# Fitting a minibinder to a Fibrobacter filamentous hemagglutinin

The surface this binder covers combines greasy side chains from the target's strands, helices and loops with a polar edge of asparagines and exposed backbone. The target is a filamentous hemagglutinin from an unclassified Fibrobacter, possibly just one domain of it.

Target sequence: MDSKDVYSSSVDAQREFAKHDSELMEKIMQGKKRNIAHSEEWTSVNINEIISQFAPDAHAEVHGNKVEWHNEKTKISVVADIGGGYLRLQDKSVPYNLYLDIHGKDVRNYIDANGKQHGRPKAKREALTHFRIKYRSEM

Starting binder, 66 residues in three helices: QSKAARKLIIKAIVKIIQYEQQPDSSNSSKFIKELEKIMKKLEKFGKSKSSRFVIKMLRRILKRIQ

Computed backbone of the complex, before any changes:
């Protein structure tokens, strides 16, 4: 058995896995940085409480760096973004990205005192629809 | 295969986050079993230093919980 062939296979496997580990670790650190940077804009949440409320009995499904718990009755998903350090609530009943506030409501518009509908500013919509996942240092 | 290992690592990290957000009195035996299952699946990707590093980190976390 050629020892170079054994060493090359081990080095190739180590290189491949380290790439995935390094990328994942970098995404976790970036997510923590983003989470802290938005600490006054985004509500912090307990992920278990959100899953229990919106997608009880759902199984976790991994898609890229995201993990999704989908409620087949309401069509609402809890979507955790490990790289972003946040989760969102998504209405899957429509073919486009529709994110919801902590009460599961569409907040793209609001109704004023006279009953007139207005568009909600983008920064406000972002703040209402992104929820920080607590990290160990915050507990 | 590397995609499958990445999914397992992501699942493990999410499970750790979920455990950390449980009440102090919560039962950890289910979490330990789920994490050990993920570690067994990761071992199937060989004895690379990366796989062993991730498994070593998960074992440290399990020790802290127990």
């Amino acid at each position: 058995m050629d020892s170079k062939d054994v060493y090359s296979s081990s080095v190739d496997a180590q290189r491949e896995f380290a790439k995935h580990d390094s990328e994942l670790m970098e995404k976790i650190m970036q997510g923590k940085k983003r989470n802290i940077a938005h600490s006054e804009e985004w509500t912090s949440v307990n992920i278990n409480e959100i899953i229990s409320q919106f997608a009880p009995d759902a199984h976790a499904e991994v898609h890229g760096n995201k993990v999704e718990w989908h409620n087949e009755k309401t069509k609402i998903s809890v979507v955790a973004d490990i790289g972003g350090g946040y989760l969102r609530l998504q209405d899957k009943s429509v073919p486009y990205n529709l994110y919801l506030d902590i009460h599961g409501k569409d907040v793209r518009n609001y109704i004023d005192a006279n009953g007139k509908q207005h568009g909600r500013p983008k920064a406000k919509r972002e703040a209402l629809t992104h929820f920080r996942i607590k990290y160990r240092s915050e507990m | 295969q590397s995609k499958a290992a990445r999914k397992l690592i992501i699942k493990a990290i999410v499970k750790i986050i979920q455990y950390e957000q449980q009440p102090d009195s919560s039962n950890s035996s289910k979490f330990i079993k789920e994490l050990e299952k993920i570690m067994k699946k990761l071992e199937k990707f060989g004895k690379s230093k990366s796989s062993r590093f991730v498994i070593k980190m998960l074992r440290r976390i399990l020790k802290r919980i127990q």

All structures and outcomes here come from a prediction model, and real binding may differ. Each round mutates the best binder so far, called the parent sequence, and is judged against it.

## The end of helix 1

Round 1: what does Q21H+R64L do?

Result: The score is about level, so the parent sequence stays. Binder Q21 hydrogen bonds to target N46 and the backbone of I47 and K134. Histidine, also polar, keeps those bonds, although the binder moves and its I9 leaves target F17. Position 64, in helix 3, makes no lasting contact either way.

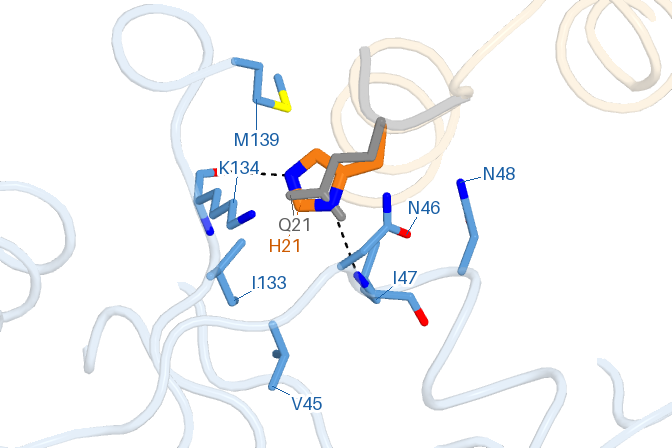
Q21H near target N46, I47 and K134, with the old side chain gray, the new one orange and target residues blue. The close-ups each come from a single predicted structure, whose polar contacts are dashed; the description keeps to bonds found in a majority of the models.

Round 2: how does E20P+I61W fare?

Result: The pair is computed to be unfavorable. Binder E20 only grazes target R136 and M139, and I61 in helix 3 has no regular partner. The model cannot place the variant reliably. Proline may disturb helix 1 or tryptophan may crowd helix 3, but their effects are not separated.

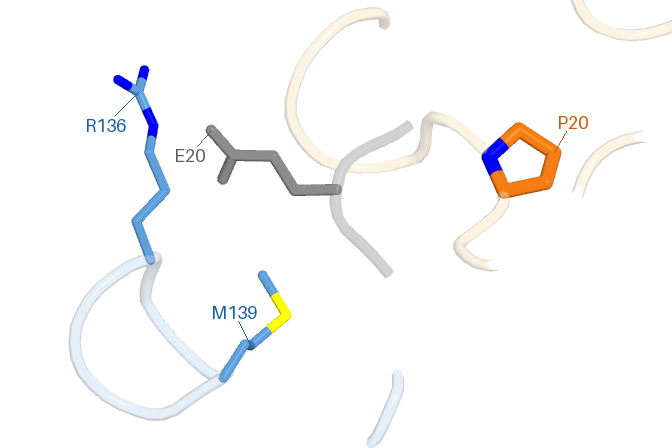
E20P overlaid on the parent's pose, beside target R136 and M139.

Round 3: what about E20Y alone?

Result: It is inferior by the score, and its docking is uncertain. Replacing an acid with an aromatic ring may remove a useful attraction to target R136, a loss that proline would share.

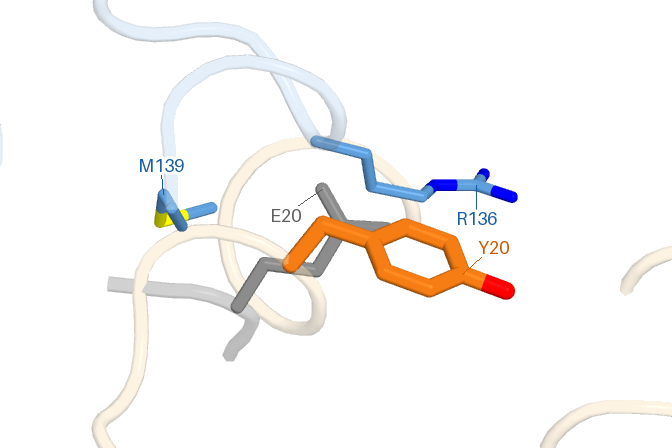
E20Y overlaid on the parent's pose, near target R136 and M139.

## Along helix 1

Round 4: what happens with A5S+R6M?

Result: By the model, this variant is less likely to bind. Binder A5 has no consistent contact, while R6 brushes target G64 and N65. No dependable placement emerges. Serine favors helices less than alanine, and methionine lacks arginine's hydrogen bond donors, so either could matter.

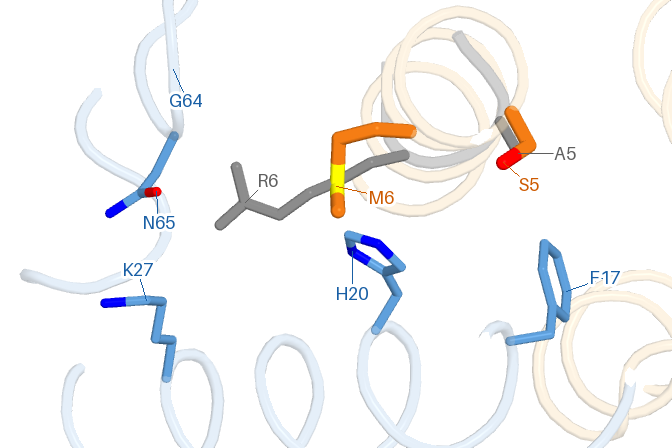
A5S+R6M overlaid on the parent's pose, with target F17, G64 and N65.

Round 5: how does I13Y compare?

Result: The score hardly moves, and the mutation is not kept. Binder I13 skims target I82, whereas tyrosine reaches target S10 and Q14 and hydrogen bonds to the Q14 backbone. Binder D24 also gains a salt bridge to target R136. Extra contacts need not mean a better design.

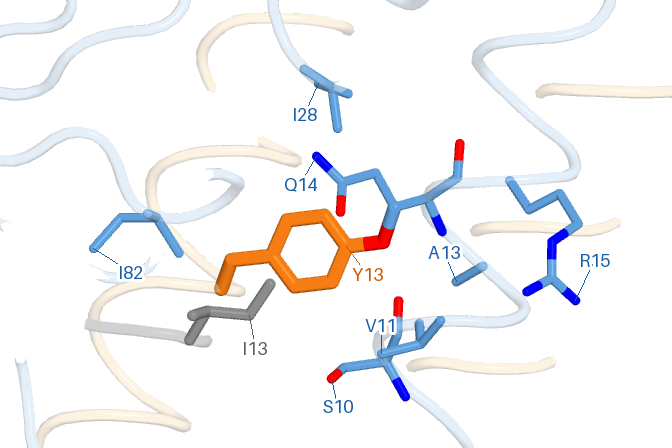
I13Y among target S10, Q14 and I82.

Round 6: what comes of I17N+K49Y?

Result: The computed effect is strongly unfavorable. Binder I17 sits lightly against target I47, I82 and I133, while loop residue K49 has no stable partner. The variant's position is unresolved. A polar amide plausibly suits those isoleucines poorly, though K49Y may contribute.

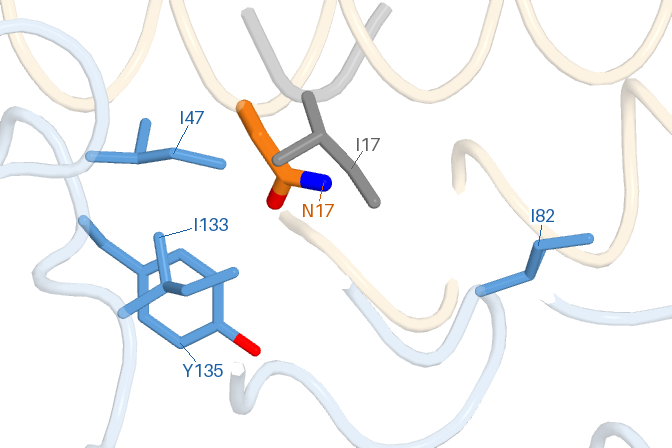
I17N with target I47, I82, I133 and Y135.

Round 7: and Q18N+R64Y?

Result: This design is far inferior by the score. Binder Q18 hydrogen bonds to target N48 through both side chain and backbone, while R64 is uninvolved. Asparagine is one carbon shorter and may not reach, but the model offers no trustworthy arrangement, and the tyrosine could also be responsible.

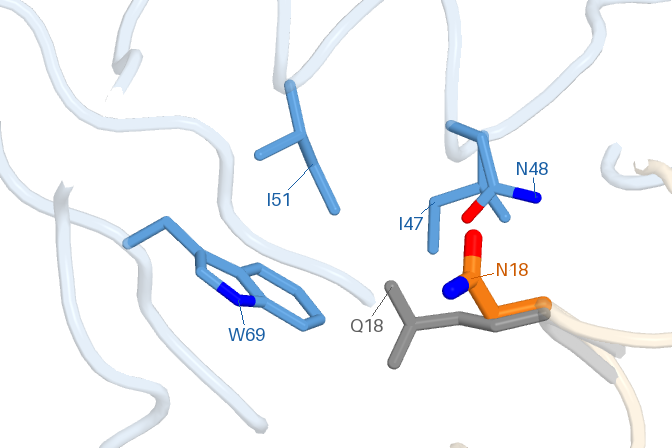
Q18N overlaid on the parent's pose, near target N48 and W69.

## Helix 3 and its neighbor, helix 1

Round 8: what does V54E do?

Result: The model finds it far more likely to bind, and it becomes the parent sequence. Binder V54 in helix 3 rests on target F17, but glutamate only brushes target L24. The binder repositions, with its F53 taking up F17 and its I9 letting go. The gain probably reflects this new seating, since the glutamate's own contact explains little.

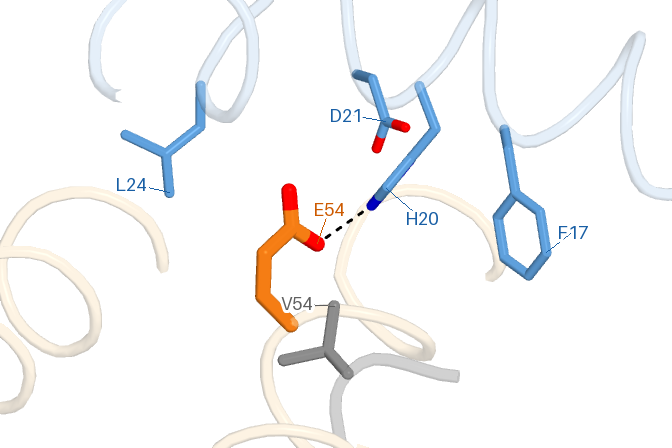
V54E near target F17, D21 and L24.

Round 9: how does V14A+Q21N fare?

Result: Superior by the score, the pair is carried forward. Binder V14 touches target V67, W69 and I82, and alanine retains only V67. Binder N21 preserves the hydrogen bonds to target N46, N48, I47 and K134, and now nestles against I47 and M139.

The binder moves again, bringing its F31 onto target N48 but losing the salt bridge from its E20 to target R136. Smaller side chains may let helix 1 settle more closely, though neither mutation can be credited alone.

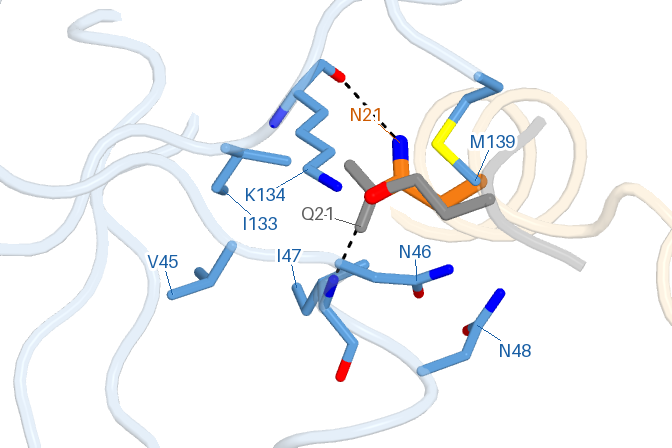
Q21N among target N46, I47, N48, K134 and M139.

Round 10: what about R6V+I61Q?

Result: The pair is computed to be highly unfavorable. Binder R6 lightly meets target L24 and G64, and valine loses that reach. Position 61 has no lasting contact before or after, while binder M57 gains target F17. These small changes hardly explain the drop, although a polar residue at 61 might weaken the binder's own core.

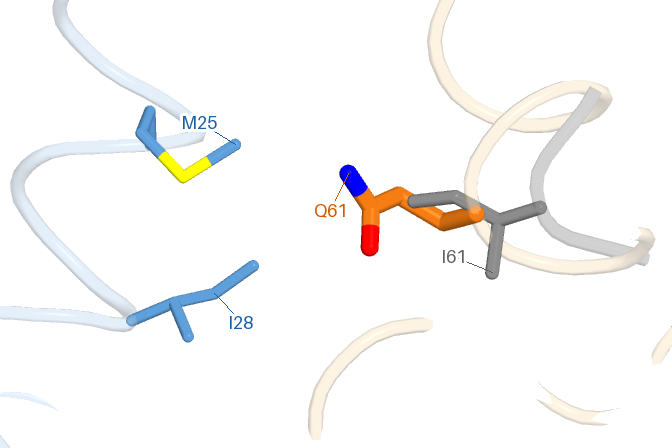
I61Q near target M25 and I28, with the old binder overlaid on the new pose.

Round 11: what happens with I61V?

Result: The score is essentially unchanged, and isoleucine stays. Neither side chain engages the target consistently, so this helix 3 position appears to tolerate a slightly smaller hydrophobic residue.

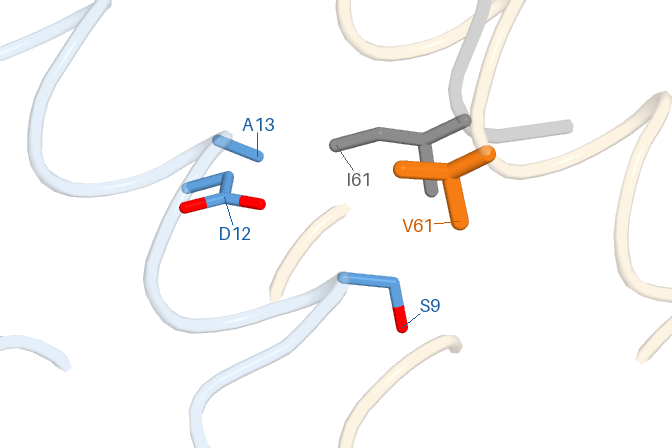
I61V with target S9, D12 and A13.

## The strand face and the polar edges

Round 12: how does Q1M+K11L compare?

Result: It is computed to be favorable and becomes the parent sequence. At the binder's tip, Q1 has no regular partner, but methionine lies against target L24. In helix 1, leucine keeps the lysine's contact with target V62 and adds A60. Both put nonpolar groups on nonpolar surface, so either may help. Binder R6 also gains a hydrogen bond to the target G64 backbone, while binder I9 and I13 meet target L24 and M25, respectively.

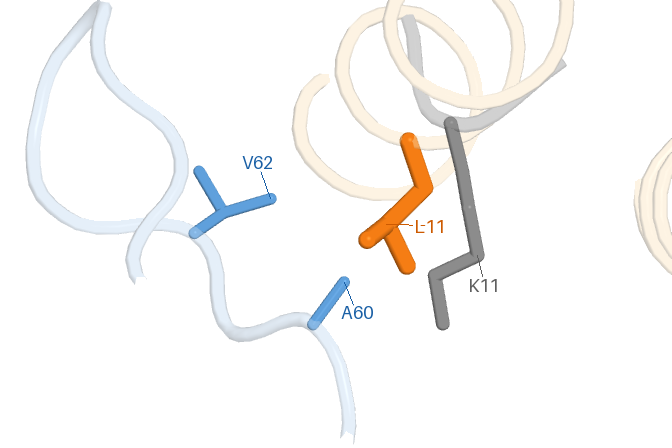
K11L beside target A60 and V62.

Round 13: what does K7E+K15Y do?

Result: The variant is inferior by the score. Binder position 7 still touches target V62 after the charge reversal, while tyrosine loses the faint contact between binder K15 and target A60. Binder I10, I13 and I17 lose target I82, M25 and I133, respectively. This looser hydrophobic packing may explain the decline, whichever mutation causes it.

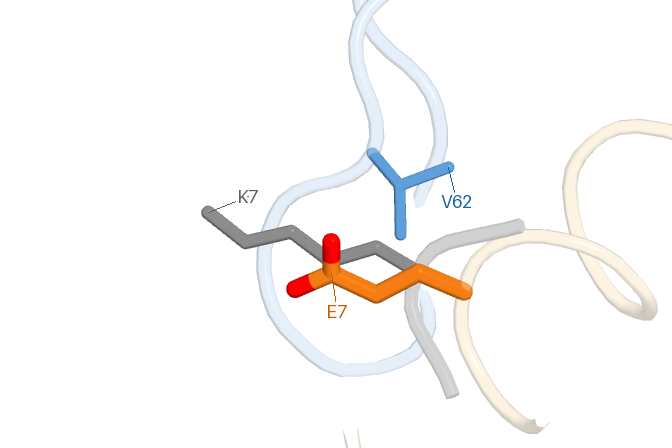
K7E beside target V62.

Round 14: what comes of N21S+F31I?

Result: By the model, binding is less likely. Serine at binder position 21 keeps hydrogen bonds to target N46 and K134, but loses those to I47 and N48, along with the asparagine's packing. In helix 2, isoleucine gives up the contact that F31 makes with target N48. Both smaller residues seem to underfill this edge, despite new backbone hydrogen bonds to target R136.

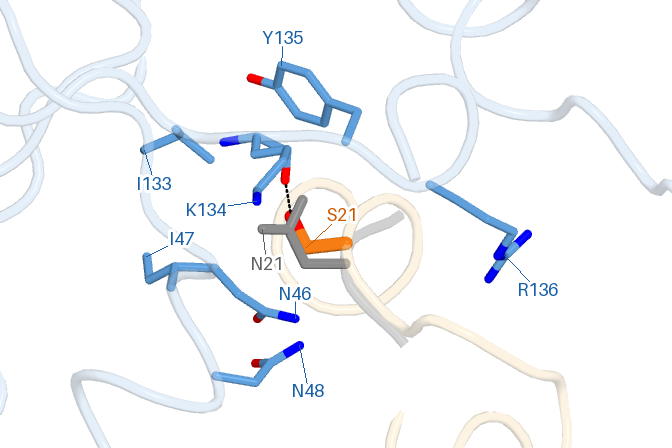
N21S with target N46, I47, N48 and K134.

Round 15: how does L11M+I65S fare?

Result: The prediction is unfavorable. Binder M11 retains target A60 and V62 and adds E61, while position 65 in helix 3 goes from no steady partner to grazing target S9. Elsewhere, binder Y19, P23 and M57 lose links to target R136, M139 and M25, respectively, as other contacts form. The cost may lie in that rearrangement, since position 11 loses nothing.

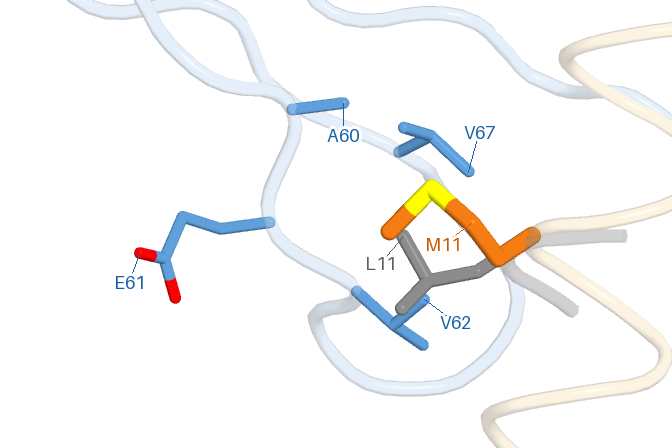
L11M beside target A60, E61 and V62.

Round 16: what about E54K?

Result: Lysine is inferior by the score, so glutamate stays. In the parent sequence, binder E54 hydrogen bonds to target S22, whereas lysine lies against target F17, as valine once did. The binder shifts, its M1 and R6 leave target L24, and R6 trades its bond to target G64 for salt bridges with target D21 and E23. Glutamate seems to support a seating that neither valine nor lysine does.

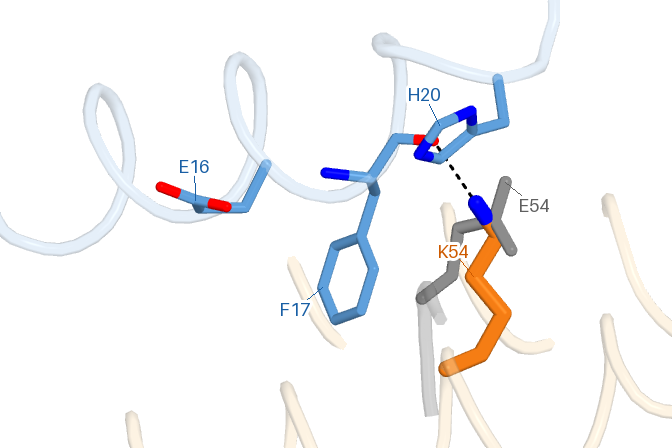
E54K near target E16, F17 and H20, with the old binder overlaid on the new pose.

## What this surface wants

The best design comes from round 12 and carries Q1M+K11L+V14A+Q21N+V54E. It is far superior to the start by the score, with a confidently predicted interface.

Final sequence: MSKAARKLIILAIAKIIQYENQPDSSNSSKFIKELEKIMKKLEKFGKSKSSRFEIKMLRRILKRIQ

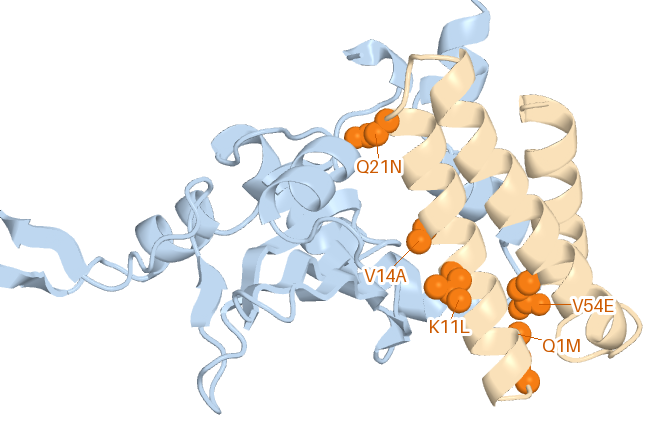
The final complex, with the target pale blue, the binder pale orange and side chains that differ from the start as orange spheres.

The predictions favor a hydrophobic face on helix 1. Binder I10, L11 and a small A14 cover target A60, V62, V67 and I82, while I13 and I17 reach target M25, I82 and I133. Binder M1 and I9 meet target L24.

Around that face, they favor polar side chains of suitable length: binder R6 for target G64 and N65, Q18 for N48, E20 beside S10 and R136, and N21 for N46 and the backbone of I47 and K134. The clearest single preference is glutamate at binder position 54, which ends up bonded to target S22.

The model disfavors valine or lysine at binder position 54 and tyrosine at 20. Replacing R6, making I17 polar, shortening Q18 and putting proline at 20 or serine at 21 also look risky, but that evidence comes only from paired mutations.